# Designing a nanobody against a deazaflavin-dependent oxidoreductase

The target is a nitroreductase family deazaflavin-dependent oxidoreductase from Nocardioides sp.

Target sequence: MGTDSVCYLTTTGRRSGRPHRIEIWFLERGDAVYLFSGGGERSDWVRNLQREPHVDLELPGRPSQRYSASVVKDADDGLRREMDVKYYATDPGEHITEWARDSTVVRLTPLA

Starting nanobody, numbered sequentially along the chain: QVQLQESGGGLVQPGGSLRLSCAASGDVSSIRLIGWYRQSPGKQRELVATILSSGTTNHVYSVKGRFTISRENAKNAWYLQMNSLKPEDTGVYYCHALLIDDAVSWGQGTQVTVSS

Structure prediction before any mutation:
């Protein structure tokens, strides 16, 4: 695959029970993958994974795998800054964007 | 759903200029940010520039002073003005959108070739 730009997240619809697949921004740290939601807990994909935290994630060039998802309450500023640099093209020393500061952060950890 | 269509790519000599266009259709009011990415041969797709719905722009260092992202709200269209083009700018250029539900969308890409 030529890009590290996006991944594909599949959650279980909290009302329908059907798979809901979206293409979304991501950041890797070790084995964990972090997703940001500007809509926070109002976003369908966040509400879906809060009901069913086992999700499928397809990272660039890798097969889909099962992950456990959780909302992170106190994500550090370094993580938020890395997302800003990756997707907003900000300089590393700049203020964290309102989007990165205010987004709900979801951590995905792989299931064996 | 948002659909993106790029245009304006082509073959140009070093030092020349091109203007890429990105037209959006569908639920265009849901667009939070538009970005341009490019993919050079044998390389990963890389971010070039972004523009927020507020009009704020950012450009990566390698294109600052040469490329300018802009928008025309009445047309649901965005542009990448590329000046002082170099052979290193050769690649497929993609329009990219972040939506308010955090999903993203891509166009099909337009080829830019800078060759003497």
């Amino acid at each position: 695959m030529g890009t590290d730009s996006v991944c594909y997240l599949t959650t279980t619809g909290r009302r329908s029970g059907r798979p809901h697949r979206i293409e979304i921004w991501f950041l890797e740290r070790g084995d964990a993958v972090y997703l940001f939601s500007g809509g926070g807990e109002r976003s369908d994909w966040v509400r879906n994974l809060q009901r069913e935290p086992h999700v499928d994630l397809e990272l660039p060039g890798r097969p889909s795998q099962r992950y456990s998802a959780s909302v992170v309450k106190d994500a550090d500023d370094g993580l938020r800054r890395e997302m800003d640099v990756k997707y907003y093209a900000t300089d590393p020393g700049e203020h964290i964007t309102e989007w990165a500061r205010d987004s709900t952060v979801v951590r995905l950890t792989p299931l064996a | 759903q948002v659909q993106l269509q790029e245009s304006g790519g082509g073959l140009v000599q070093p030092g020349g200029s091109l203007r890429l266009s990105c037209a959006a259709s569908g639920d265009v009011s849901s667009i939070r940010l538009i970005g341009w990415y490019r993919q050079s041969p044998g390389k990963q797709r890389e971010l070039v520039a972004t523009i927020l719905s507020s009009g704020t722009t950012n450009h990566v260092y390698s294109v600052k002073g040469r490329f300018t992202i802009s928008r025309e709200n009445a047309k649901n269209a965005w542009y990448l003005q590329m000046n002082s083009l170099k052979p290193e700018d050769t690649g497929v250029y993609y329009c990219h959108a972040l939506l308010i539900d955090d999903a993203v969308s891509w166009g099909q890409g337009t080829q830019v070739t800078v060759s003497s």

Every structure and binding effect described here is a computed prediction, with no measurement behind it.

## CDR1, CDR2 and the stem of CDR3

What happens when the nanobody receives p.Ser54Lys and p.Val104Leu together? Predicted affinity rises sharply. In CDR2, Ser54 has no steady partner, whereas Lys54 forms a salt bridge with target Glu98. In CDR3, Val104 rests on target Glu23 and Trp25; the longer leucine also reaches Val6 and Ile24, although the backbone hydrogen bond to Glu23 and some packing elsewhere disappear. Either mutation could drive the gain, and both enter the incumbent, the best design so far.

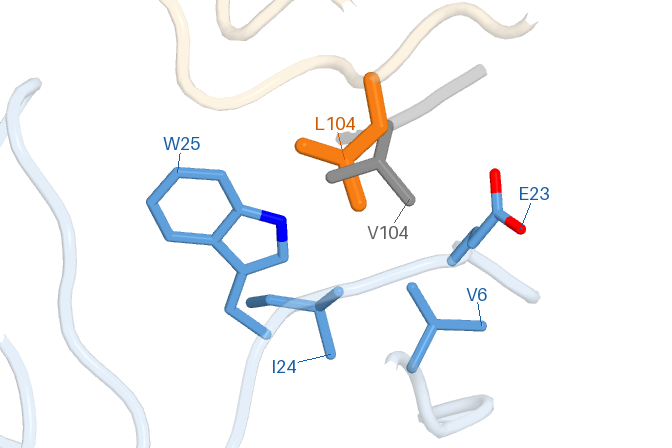
Position 104 in p.Val104Leu, with the old side chain gray, the new one orange, and target Val6, Glu23, Ile24 and Trp25 blue. These views use one predicted model apiece and draw its polar contacts as dashes; the description keeps to bonds found in a majority of the models.

How does the incumbent respond to p.Leu33Phe with p.Asn58Arg? Predicted affinity falls steeply. In CDR1, Phe33 touches target Tyr88 just as leucine does. In CDR2, Arg58 keeps the asparagine's packing on target Ala89 and Thr90, adding a hydrogen bond to Thr90 and salt bridges to Asp84 and Glu94. These attractive-looking contacts do not explain the loss, and neither mutation is kept.

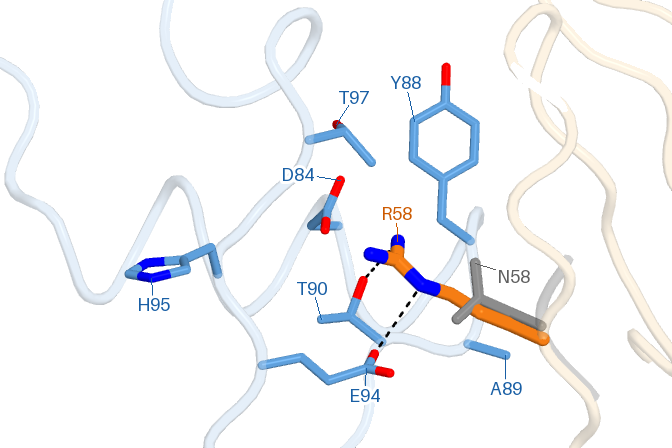
The p.Asn58Arg mutation near target Asp84, Ala89, Thr90 and Glu94.

Does the CDR2 mutation p.Leu52Phe help? It brings a large decrease in predicted affinity. Leu52 lies against target Tyr88, but the phenylalanine variant has no reliable placement on the target. A broad, rigid ring may not fit where leucine does.

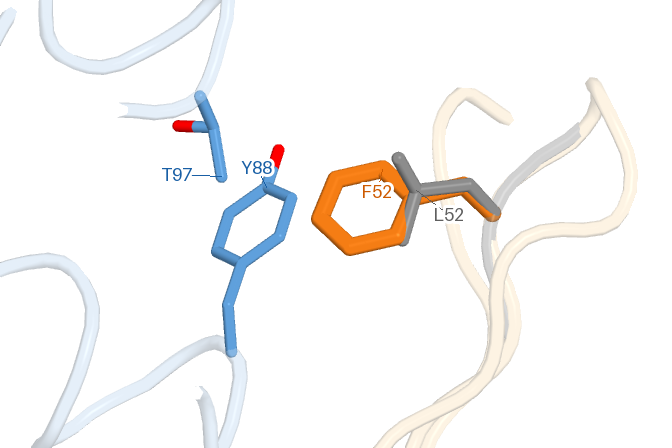
The p.Leu52Phe variant overlaid on the earlier pose, beside target Tyr88 and Thr97.

What about p.Leu104Phe in CDR3? Predicted affinity decreases greatly. The ring touches the same target residues as leucine, Val6, Glu23, Ile24 and Trp25, but the nanobody's His96 loses its hydrogen bond to Trp25. The extra bulk may disturb that neighboring interaction.

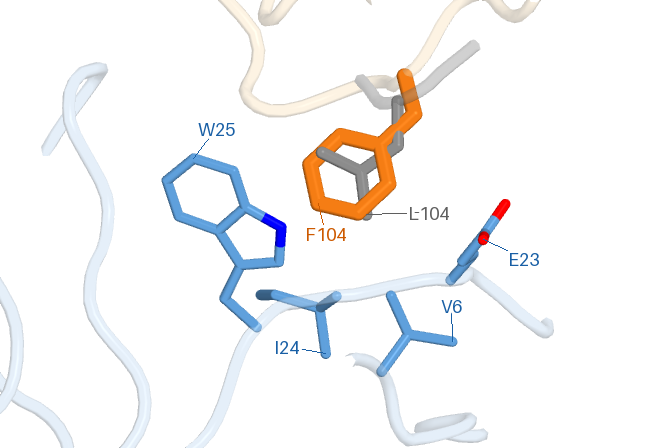
The p.Leu104Phe mutation against target Val6, Glu23, Ile24 and Trp25.

Where does combining p.Thr50Trp and p.His96Ile lead? To a steep fall in predicted affinity, with no dependable model of the complex. Thr50 in CDR2 packs against target Tyr88 and hydrogen-bonds to its backbone, while His96 in CDR3 both contacts and hydrogen-bonds to target Trp25. Tryptophan is far larger than threonine, and isoleucine has no side-chain hydrogen-bonding group, so either could be responsible.

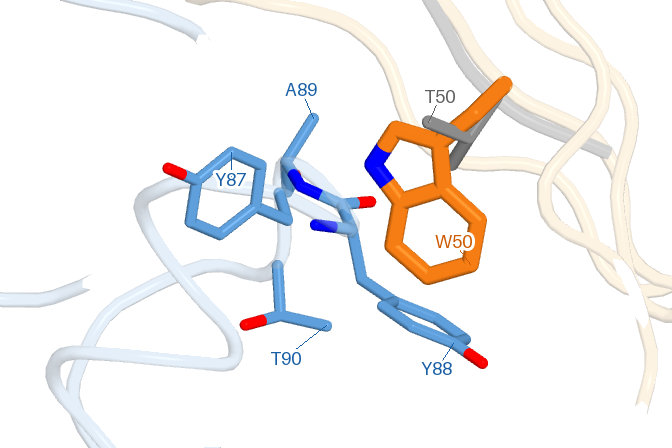
The p.Thr50Trp mutation overlaid on the earlier pose, near target Tyr87, Tyr88, Ala89 and Thr90.

Does swapping isomers with p.Leu104Ile matter? Predicted affinity falls by a wide margin. Isoleucine keeps target Glu23, Ile24 and Trp25 but misses Val6, while the nanobody's Leu33 regains Trp25. So modest a contact change hardly explains the result. Isoleucine branches next to the backbone, like the original valine, and that shape may suit this site less well. Leu104 stays.

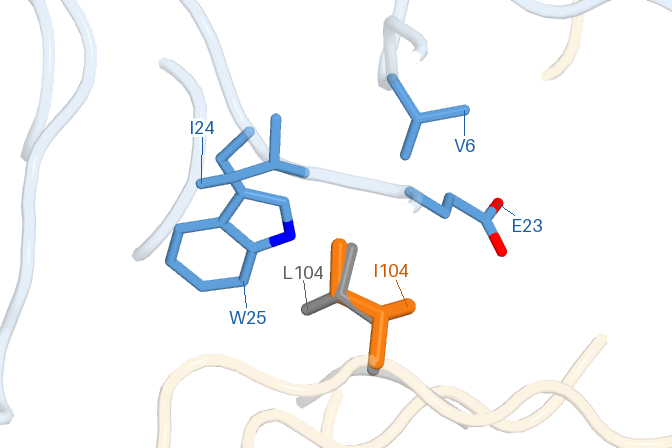
The p.Leu104Ile mutation beside target Val6, Glu23, Ile24 and Trp25.

## The CDR3 tip and neighboring loops

What does p.Asp101Ser do in CDR3? Predicted affinity increases, and Ser101 joins the incumbent. Neither side chain touches the target steadily, and the nanobody's Asp102 even loses its hydrogen bond to target Ser43, so contacts offer no explanation. Removing a negative charge beside Asp102 might ease repulsion or alter the loop's preferred shape.

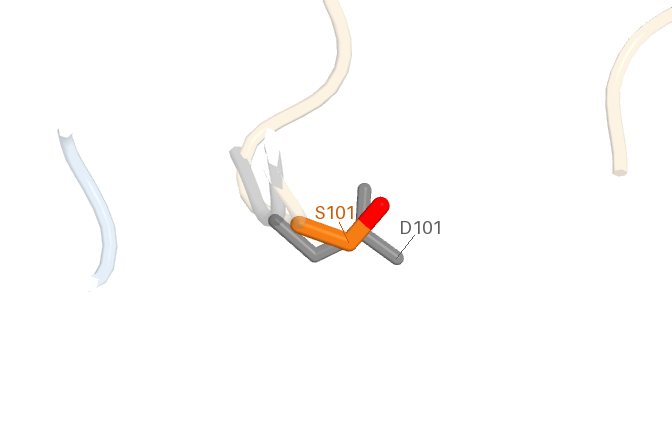
The p.Asp101Ser mutation, with no target residue near enough to be drawn.

How do p.Arg32Asn in CDR1 and p.Leu52Phe fare together? Predicted affinity decreases sharply. Arg32 leans on target Trp99, whereas the shorter asparagine only grazes Trp99 and Gly38. Phe52 leaves target Tyr88 for Thr97, Glu98 and Trp99, and the nanobody shifts. Its Tyr37 gains a hydrogen bond to the backbone of target Tyr87, but its Thr50 loses the one to Tyr88. The ring may find room only at the cost of existing contacts.

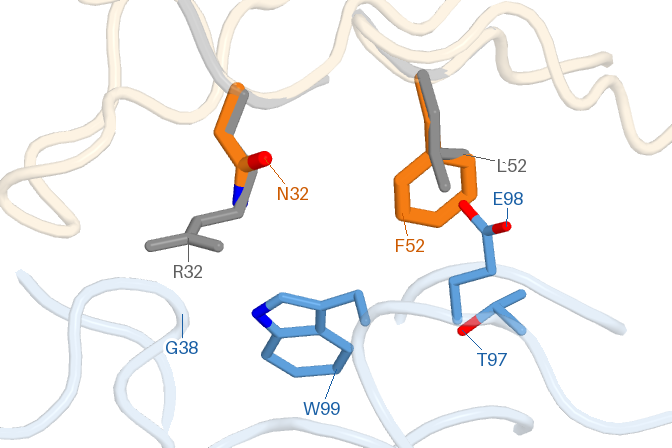
The p.Leu52Phe and p.Arg32Asn mutations near target Gly38, Thr97, Glu98 and Trp99, with the old binder overlaid on the new pose.

And if p.Leu52Phe is paired with p.Thr56Ser, also in CDR2? The result is a large fall in predicted affinity and an uncertain binding mode. Thr56 has no lasting target contact, and trimming it evidently does not compensate for replacing the leucine against target Tyr88.

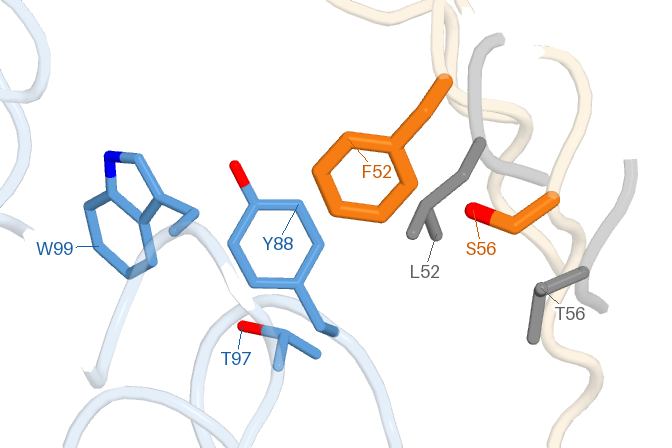
The p.Leu52Phe and p.Thr56Ser variant near target Tyr88, Thr97 and Trp99.

What follows when p.Leu52Phe comes with p.Ile100Phe in CDR3? Predicted affinity falls far below the incumbent's, and no trustworthy complex emerges. Ile100 only brushes target Gly39. With Leu52 and its Tyr88 contact changed at the same time, little can be learned about phenylalanine at position 100.

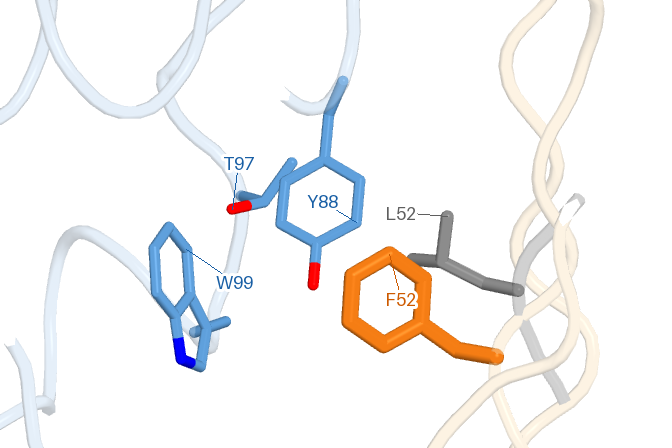
The p.Leu52Phe mutation beside target Tyr88, Thr97 and Trp99.

How does p.Leu52Phe behave alone, now that Ser101 is present? Again predicted affinity decreases greatly, and the nanobody's position is unresolved. Replacing the leucine that meets target Tyr88 is thus enough for a large loss in both backgrounds, and could account for the paired results too.

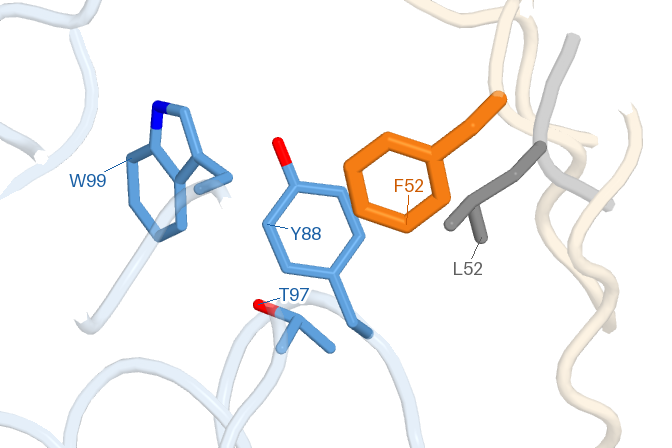
Position 52 in p.Leu52Phe, shown with target Tyr88, Thr97 and Trp99.

What comes of two tryptophans, p.Arg32Trp and p.Leu104Trp? Predicted affinity falls heavily, with no convincing docked arrangement. In the incumbent, Arg32 contacts target Trp99, and Leu104 contacts target Glu23, Ile24 and Trp25. Crowding at position 104 would agree with the phenylalanine result, but the two mutations cannot be separated.

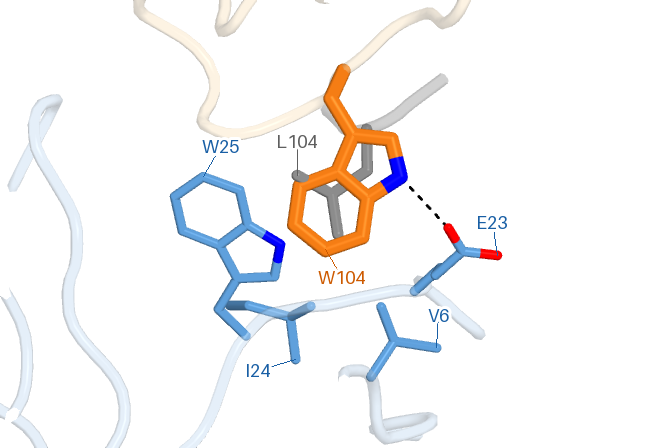
The p.Leu104Trp mutation near target Val6, Glu23, Ile24 and Trp25.

## CDR3 and the target's Gly38 loop

What is the effect of p.Leu98Tyr in CDR3? Predicted affinity rises, and this variant becomes the incumbent. Leu98 packs against target Trp25 and Trp99. Tyrosine preserves that packing and adds hydrogen bonds to Trp99 and the backbone of target Gly38. Elsewhere, the nanobody's Arg32 meets Gly38 and its Asn58 hydrogen-bonds to the backbone of target Tyr88. A hydroxyl-tipped ring probably suits a site offering both aromatic surfaces and polar partners.

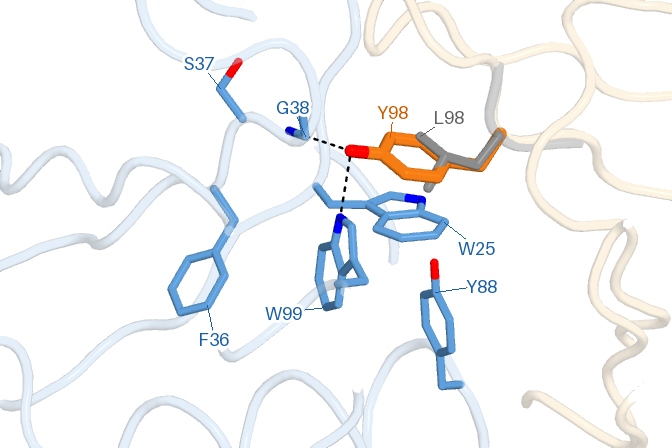
The p.Leu98Tyr mutation among target Trp25, Gly38, Tyr88 and Trp99.

How does the nanobody take p.Asp102Asn? Predicted affinity decreases sharply, and the complex cannot be modelled with confidence. In the incumbent, Asp102 hydrogen-bonds to target Ser37, Ser43, Trp45 and the backbone of Gly38, all possible donors. Asparagine is similar in size, but it removes the charge and turns an accepting oxygen into a donating group, probably mismatching this site.

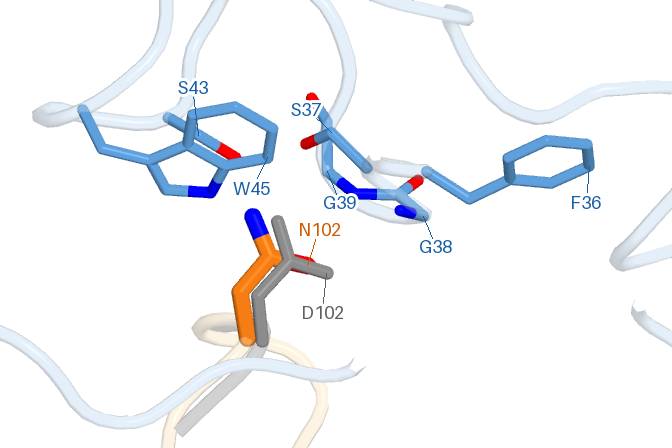
The p.Asp102Asn variant overlaid on the earlier pose, near target Ser37, Gly38, Ser43 and Trp45.

What about the longer amide, p.Asp102Gln? The fall in predicted affinity is large here too, and no well-defined pose results. Extra reach does not replace the aspartate's bonds to the target around Ser37 and Trp45. Together, the amides suggest that the carboxylate itself matters.

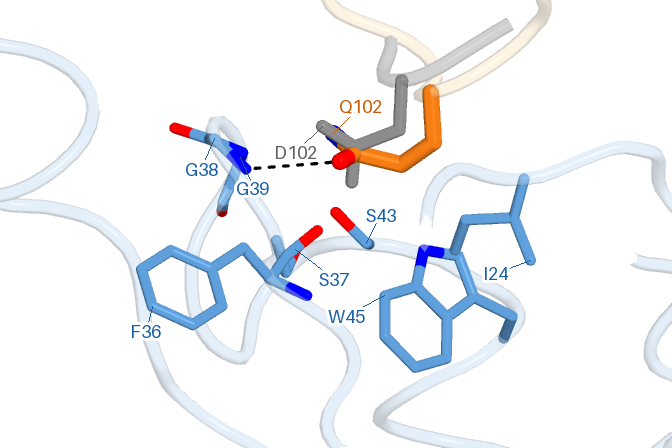
The p.Asp102Gln mutation beside target Ser37, Gly38, Ser43 and Trp45.

How does p.Arg32Leu combine with p.Tyr98Glu? Predicted affinity falls steeply, leaving the placement in doubt. Leucine replaces the arginine resting on target Gly38. Glutamate removes the ring that contacts target Trp25 and Trp99, along with its hydroxyl, and puts a charge where leucine and tyrosine both pack. That is a plausible cause, though the change at position 32 may contribute.

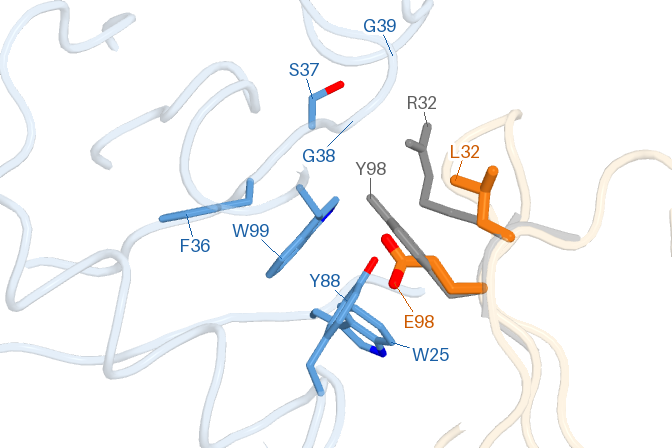
The p.Tyr98Glu and p.Arg32Leu variant overlaid on the earlier pose, near target Trp25, Gly38 and Trp99.

## The interface as a whole

The best design carries p.Ser54Lys, p.Leu98Tyr, p.Asp101Ser and p.Val104Leu. Its predicted affinity is far above that of the starting nanobody, and its interface is modelled with confidence.

Final sequence: QVQLQESGGGLVQPGGSLRLSCAASGDVSSIRLIGWYRQSPGKQRELVATILSKGTTNHVYSVKGRFTISRENAKNAWYLQMNSLKPEDTGVYYCHAYLISDALSWGQGTQVTVSS

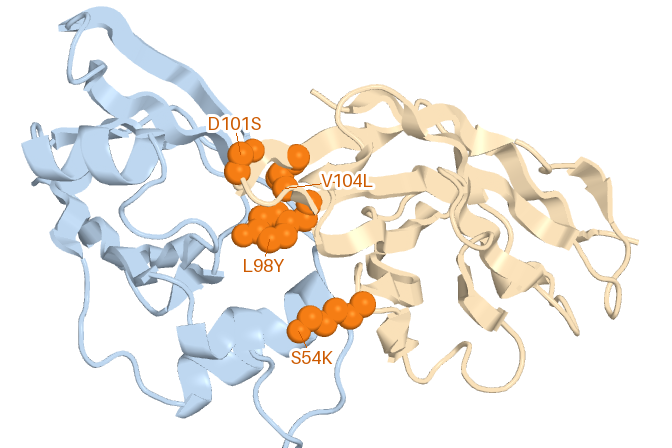
The whole final complex, with the target pale blue, the binder pale orange and the side chains that differ from the start as orange spheres.

The predictions favor a binder that covers the target's aromatic residues with well-fitting side chains and supplies nearby hydrogen bonds. Target Trp25 is met by the nanobody's His96, Tyr98 and Leu104, with Tyr98 also reaching target Trp99 and Gly38. Target Tyr88 is met by Leu33 and Leu52, while the small polar Thr50 and Asn58 bond to its backbone. At nanobody position 102, the models favor aspartate, facing the donors around target Ser37 and Trp45; next door at 101, they prefer serine to aspartate.

The nanobody's Lys54 and Lys64 pair with target Glu98 and Asp91, and its framework Gln44, Leu47 and Trp106 extend the contact, though none was tested alone.

The predictions argue against phenylalanine at 52, phenylalanine or isoleucine at 104, and amides at 102. Substitutions at 32, 33, 50, 56, 58, 96 and 100, like glutamate at 98 and tryptophan at 104, lower predicted affinity in pairs, so their individual effects remain unknown.